The target was the (S)-ureidoglycine aminohydrolase cupin domain-containing protein from Chloroflexota: MTDNSALSVIDTNIPIKNFGKPVIQTGSTTRMDFGATPLPSAWIKEGNPTARSIPLARAEDNNLSCGLWGCQAGKFTFIYGCDEIVHILEGEVIIEENGATYTLKVGDVAFFPEGLETVWTVPKYVKKFAIFRSVREPLIDKVYMKLKKILKKAIGKA

Starting nanobody, numbered sequentially along the chain: QVQLQESGGGLVQAGGSLRLSCAASGSTRKILDRGWYRQAPGKEREQVAGITRSGKTDYADSVKGRFTISRDNDTVYLQMNSLKPEDTAVYYCAALERNRKNLLDFEEYWGQGTQVTVSS

All structures here, and every gain, loss or preservation of binding, were computed rather than measured.

## Variant 1

Three substitutions in the nanobody's CDR3, R to T at position 100, K to L at 101 and N to I at 102, sharply decreased predicted affinity, leaving no reliable binding pose. The original residues had only grazed target N62, T37 and P55, so their contacts did not explain the loss.

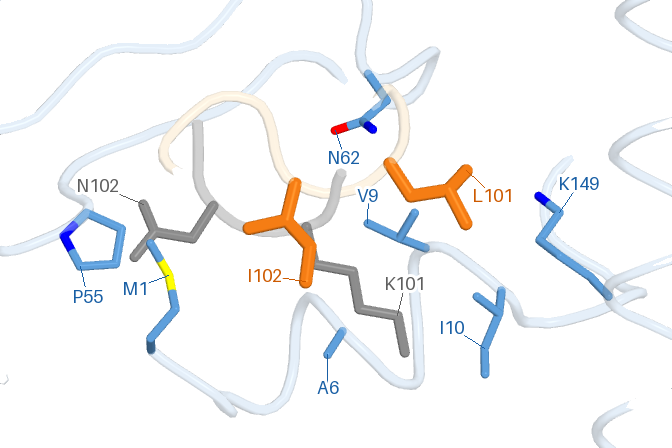
N to I at 102 and K to L at 101 near target P55 and N62, with old side chains gray, new ones orange and target residues blue. Each close-up shows one of several predicted models, with close polar atoms joined by dashes; the text counts only contacts that most of the models share.

## Variant 2

With L to N at position 32 in CDR1 and F to L at 106 in CDR3, predicted affinity fell steeply. Binder L32 had rested against target W43 and I79, and binder F106 against target P40, W43 and F78. No dependable pose emerged, perhaps because polar asparagine and smaller leucine covered this hydrophobic patch poorly.

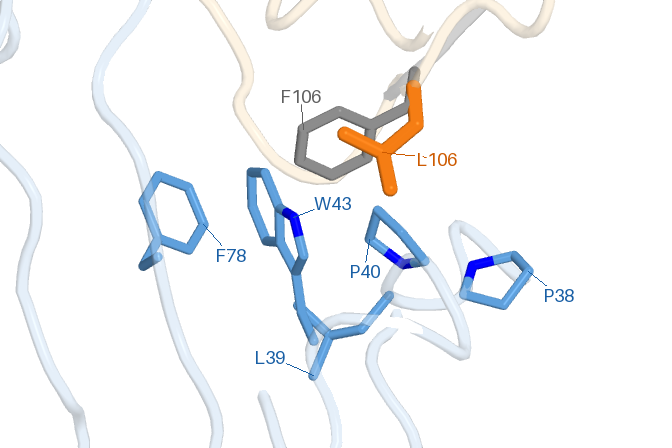
F to L at 106, overlaid on the parent pose, beside target P40, W43 and F78.

## Variant 3

D to Y at position 33 and L to I at 103 left predicted affinity about level. The tyrosine traded a hydrogen bond to target W43 for packing against W43 and A42, while the isoleucine kept target F132 and added C82. Binder K30 lost its salt bridge to target E114. Gains and losses may have balanced, and the parent sequence stayed.

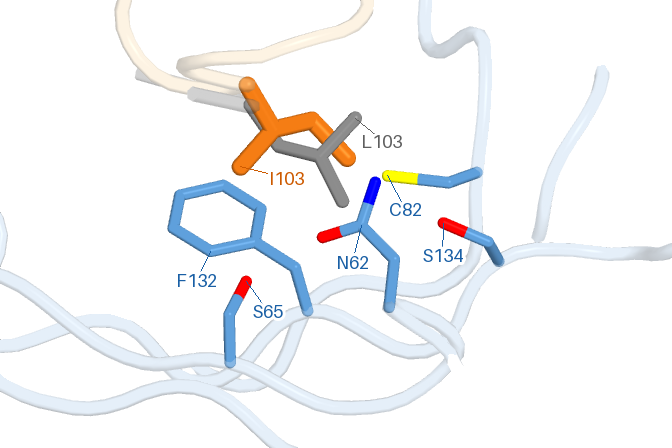
L to I at 103 near target C82 and F132.

## Variant 4

The predicted effect of R to F at position 100, D to N at 105 and F to Y at 106 was strongly negative. Binder F100 leaned on target N62 and binder N105 still met target T37, but binder Y106 lost target F78. Its added hydroxyl may have suited that nonpolar site badly.

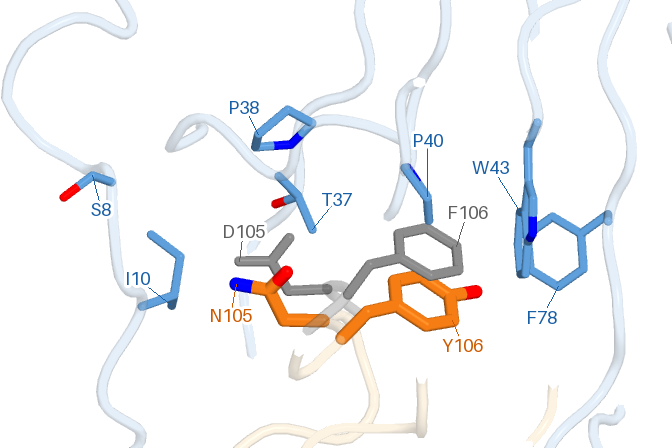
F to Y at 106 and D to N at 105 near target T37, W43 and F78.

## Variant 5

Predicted affinity decreased with R to H at position 53 in CDR2 and K to T at 101. The shorter, mostly uncharged histidine gave up a salt bridge to target E114, a possible cost, while the threonine only brushed the target.

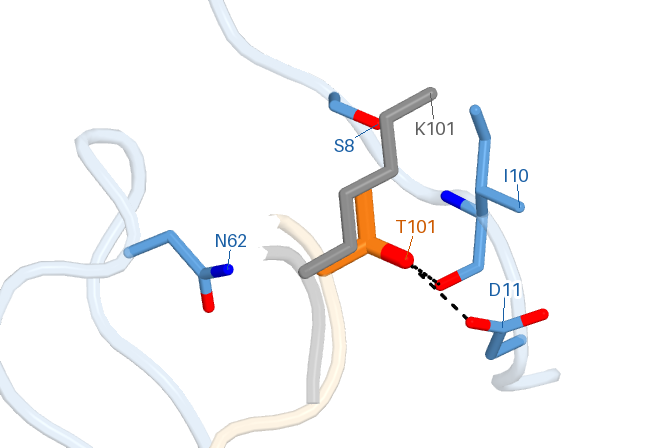
K to T at 101 near target S8, I10, D11 and N62.

## Variant 6

L to V at position 32, S to G at 54 and L to F at 96 had a roughly neutral predicted effect. Valine preserved packing on target W43 and I79, glycine retained the backbone hydrogen bond to target E117, and phenylalanine kept target P40 but lost W43. Neither the serine hydroxyl nor that W43 contact seemed essential. The parent sequence was retained.

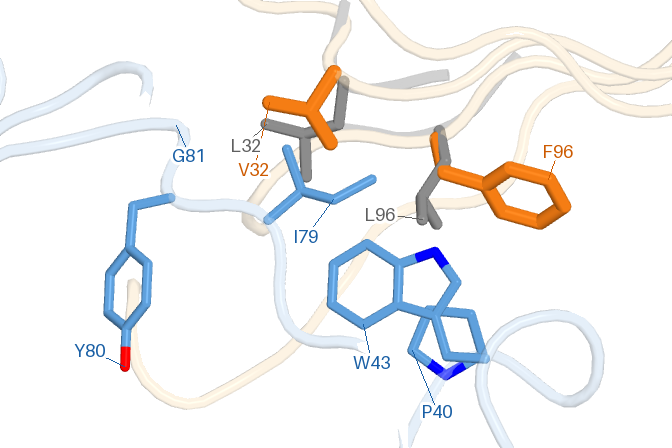
L to V at 32 and L to F at 96 near target P40, W43 and I79.

## Variant 7

After L to V at position 103 and F to G at 106, predicted affinity fell drastically, and the nanobody could not be placed reliably. Valine shortened the side chain facing target F132, and glycine removed the ring against target P40, W43 and F78, plausibly leaving a cavity.

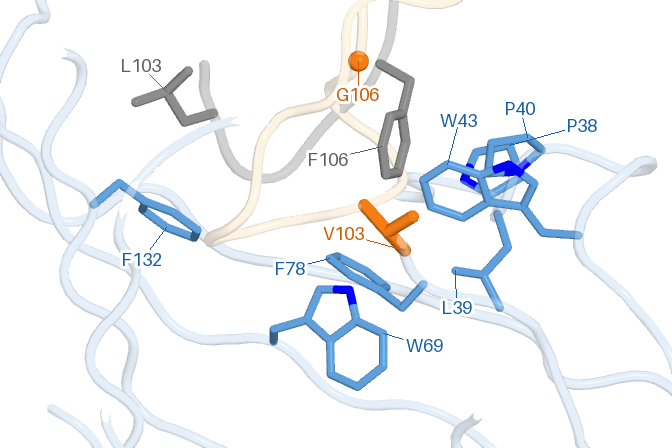
L to V at 103 and F to G at 106, overlaid on the parent pose, near target F132, W43 and F78.

## Variant 8

L to F at position 104 and E to Y at 108 increased predicted affinity. The phenylalanine kept target S53, W69 and F132, left P55, and reached G67, L68 and A130, suggesting that a broad ring filled this strand surface better. The tyrosine skimmed target P40, S41 and A42, where glutamate had no lasting contact. Binder N102 also gained a hydrogen bond to target S53, although binder K30 lost its salt bridge. This became the parent sequence.

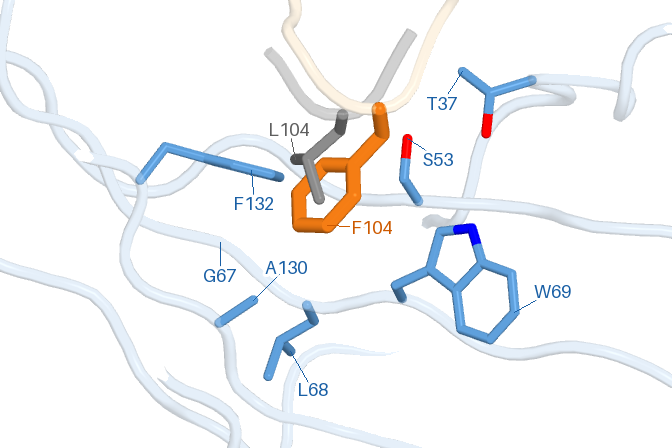
L to F at 104 among target G67, L68, W69, A130 and F132.

## Variant 9

Predicted affinity rose with R to Q at position 98, R to Y at 100 and L to R at 103. Glutamine exchanged contacts with target F78 and E84 for a hydrogen bond to the G81 backbone. Tyrosine replaced a backbone hydrogen bond to target N62 with packing there and a bond to the D61 backbone. Arginine, with its long stem and polar tip, lay against target C82 and F132 and hydrogen-bonded to S134. Any could have helped, and all three entered the parent sequence.

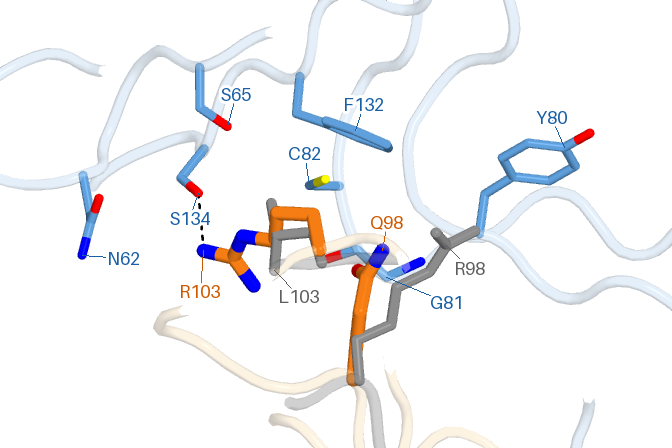
R to Q at 98 and L to R at 103 near target G81, C82, F132 and S134.

## Variant 10

Predicted affinity held about steady with L to I at position 32, Y to D at 100 and R to Q at 103. Isoleucine kept target W43 but not I79. Aspartate left target D61 and N62, bonding through its backbone to R58. Glutamine kept target F132 and swapped C82 and S134 for hydrogen bonds to R58 and S65. These alternative partners apparently compensated, but the parent sequence stood.

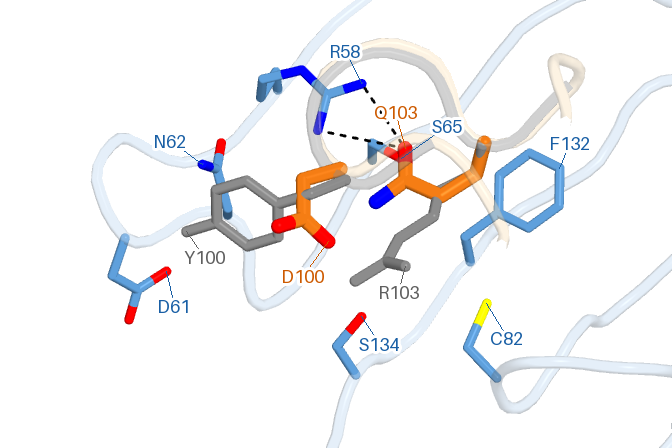
R to Q at 103 and Y to D at 100 near target R58, S65 and F132.

## Variant 11

K to R at position 56 and F to N at 104 had a severely negative predicted effect, with no trustworthy pose. Binder K56 had hardly reached target E117, whereas binder F104 had covered the surface around target W69 and F132. Putting a small amide there was the likelier cause.

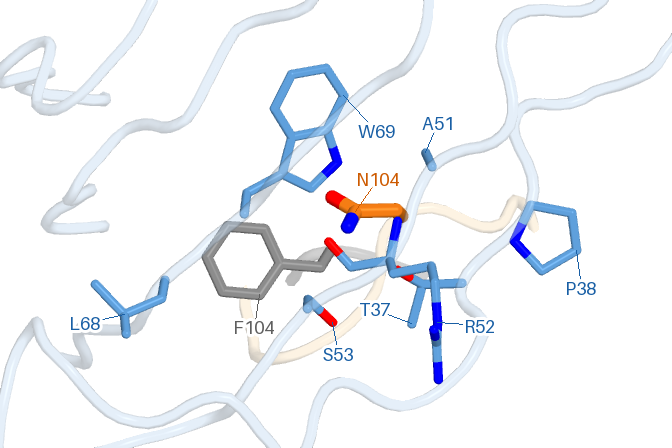
F to N at 104, overlaid on the parent pose, near target S53, L68 and W69.

## Variant 12

R to T at position 29, L to F at 32 and L to R at 96 sharply decreased predicted affinity. Position 29 remained without a stable contact, phenylalanine still met target W43 and I79, and arginine kept only P40. Binder F106 lost target F78. Extra bulk at 32 or charge at 96 may have disturbed the hydrophobic cluster.

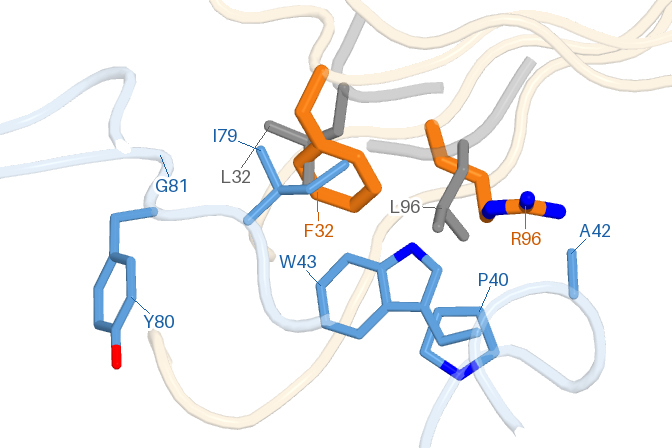
L to F at 32 and L to R at 96 near target P40, W43 and I79.

## Variant 13

A large fall in predicted affinity followed D to L at position 33, N to G at 102 and Y to L at 108. Leucine at 33 could not hydrogen-bond to target W43, and glycine lost only glancing contacts. Leucine at 108 gave up the parent's packing on target P40 and hydrogen bonds to the S41 and A42 backbone. The pose moved, making the causes hard to separate.

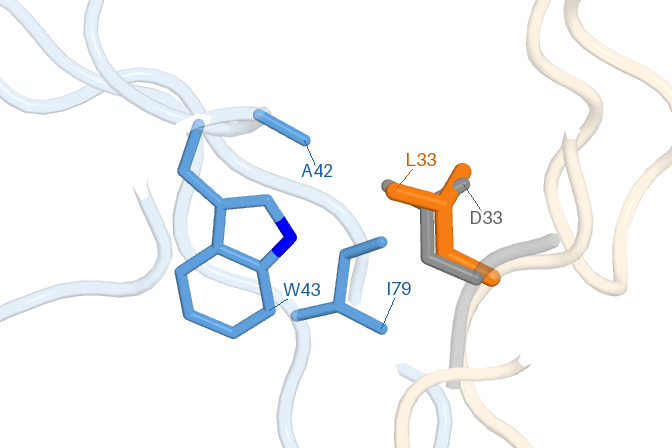
D to L at 33 near target A42, W43 and I79.

## Variant 14

Predicted affinity fell heavily with T to R at position 52 and L to P at 96. Arginine kept target I79 and added a hydrogen bond to T77 and a salt bridge to E117, while proline lost target W43. Since variant 6 had tolerated that loss, proline's backbone constraint may have mattered more, perhaps distorting CDR3.

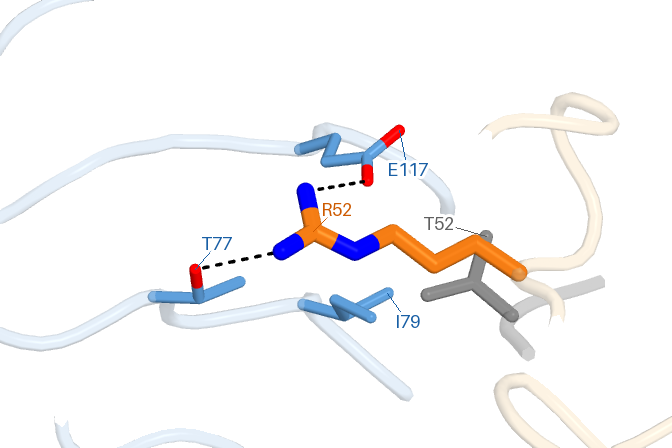
T to R at 52 beside target T77, I79 and E117.

## Variant 15

The predicted effect was strongly negative for D to L at position 58 and F to L at 106. Position 58 went from no regular contact to grazing target A42, which binder Q47 no longer packed against. Leucine at 106 kept target P40 and W43 but missed F78, again suggesting that phenylalanine fitted best.

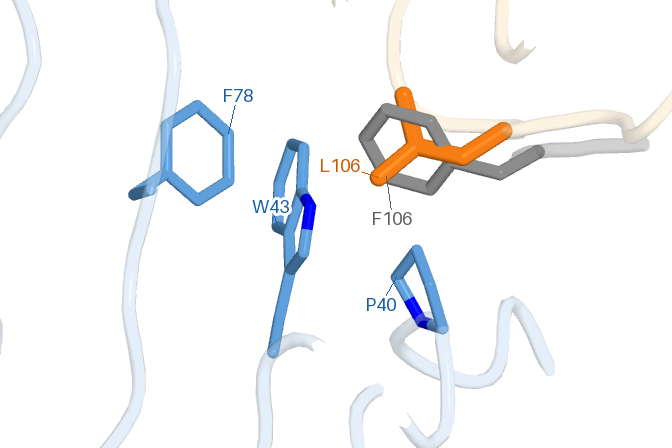
F to L at 106 beside target P40, W43 and F78.

## Variant 16

T to Y at position 52, R to E at 103 and F to V at 104 decreased predicted affinity. Tyrosine kept its predecessor's packing but lost the hydrogen bond to target E117. Glutamate traded target S134 for S65 and a salt bridge with R58. Valine retained only target W69 and F132, and this shrunken footprint probably outweighed the new bonds.

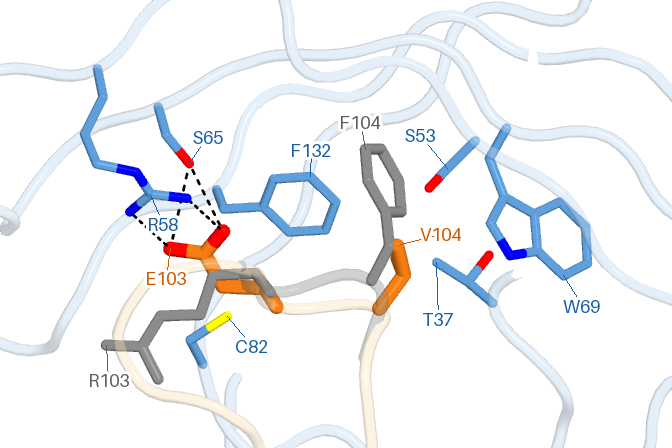
F to V at 104 and R to E at 103 near target R58, W69 and F132.

## Variant 17

T to Y at position 52 and D to H at 105 scarcely changed predicted affinity. Tyrosine hydrogen-bonded to target K45 and T77 instead of E117, and histidine still packed on target T37. The parent sequence was kept, but this tolerance pointed away from position 52 as the cause of the previous fall.

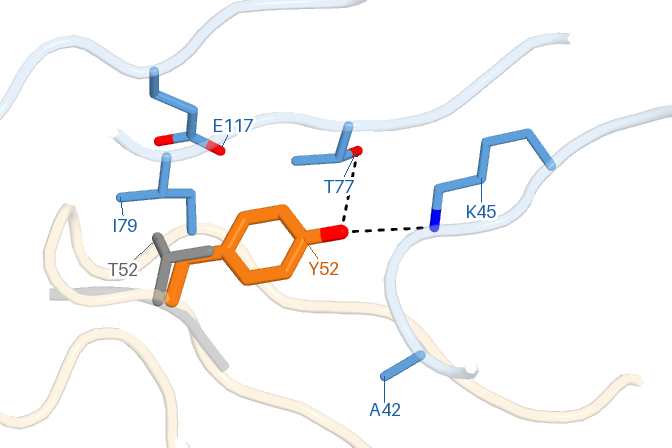
T to Y at 52 near target K45, T77, I79 and E117.

## Variant 18

With L to I at position 32 and D to Y at 105, predicted affinity increased, and both were kept. Isoleucine held target W43 but released I79, while tyrosine took over the packing on target T37. The pose shifted, and binder Q98 settled against target G81. A ring may have covered T37 better than aspartate, but the contacts did not clearly explain the gain.

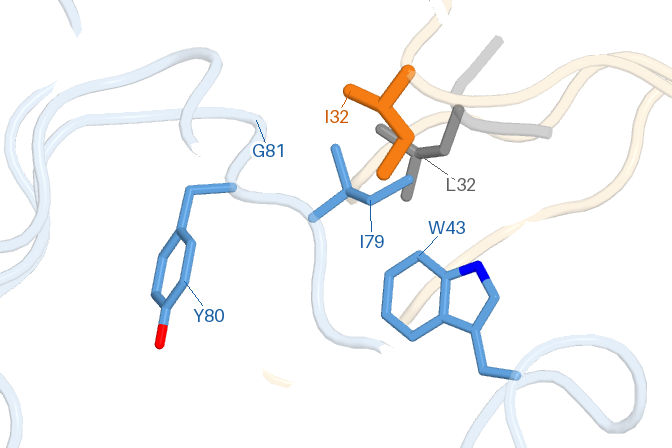
L to I at 32 near target W43 and I79.

## What the predictions favor

Variant 18 was the best overall, with a confidently modelled interface and predicted affinity far above the start: QVQLQESGGGLVQAGGSLRLSCAASGSTRKIIDRGWYRQAPGKEREQVAGITRSGKTDYADSVKGRFTISRDNDTVYLQMNSLKPEDTAVYYCAALEQNYKNRFYFEYYWGQGTQVTVSS

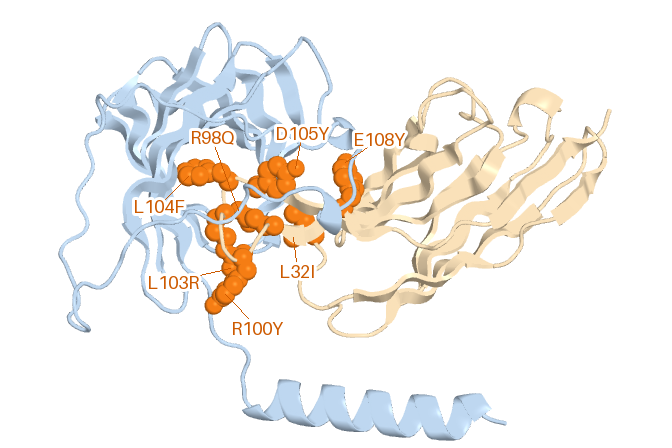
The final complex, with the target pale blue, the binder pale orange and side chains that differ from the start as orange spheres.

The predictions favored two aromatic anchors: binder F104 against target W69, A130 and F132, and binder F106 against target P40, W43 and F78. Around target W43, they favored an aliphatic residue at binder position 32, an uncharged hydrophobic one at 96 and a hydrogen-bonding one at 33.

The polar contacts allowed more variety. Binder T52, S54 and K56 engaged target E117, binder Q98 and Y100 bonded to the target's backbone, and position 103 tolerated several side chains that still packed on target F132. Tyrosines at binder positions 105 and 108 lay against target T37 and P40.

The changes to avoid were shrinking 104, replacing F106, placing asparagine or phenylalanine at 32, and placing arginine or proline at 96. Because substitutions always came in groups, these preferences remain inferences about predicted binding.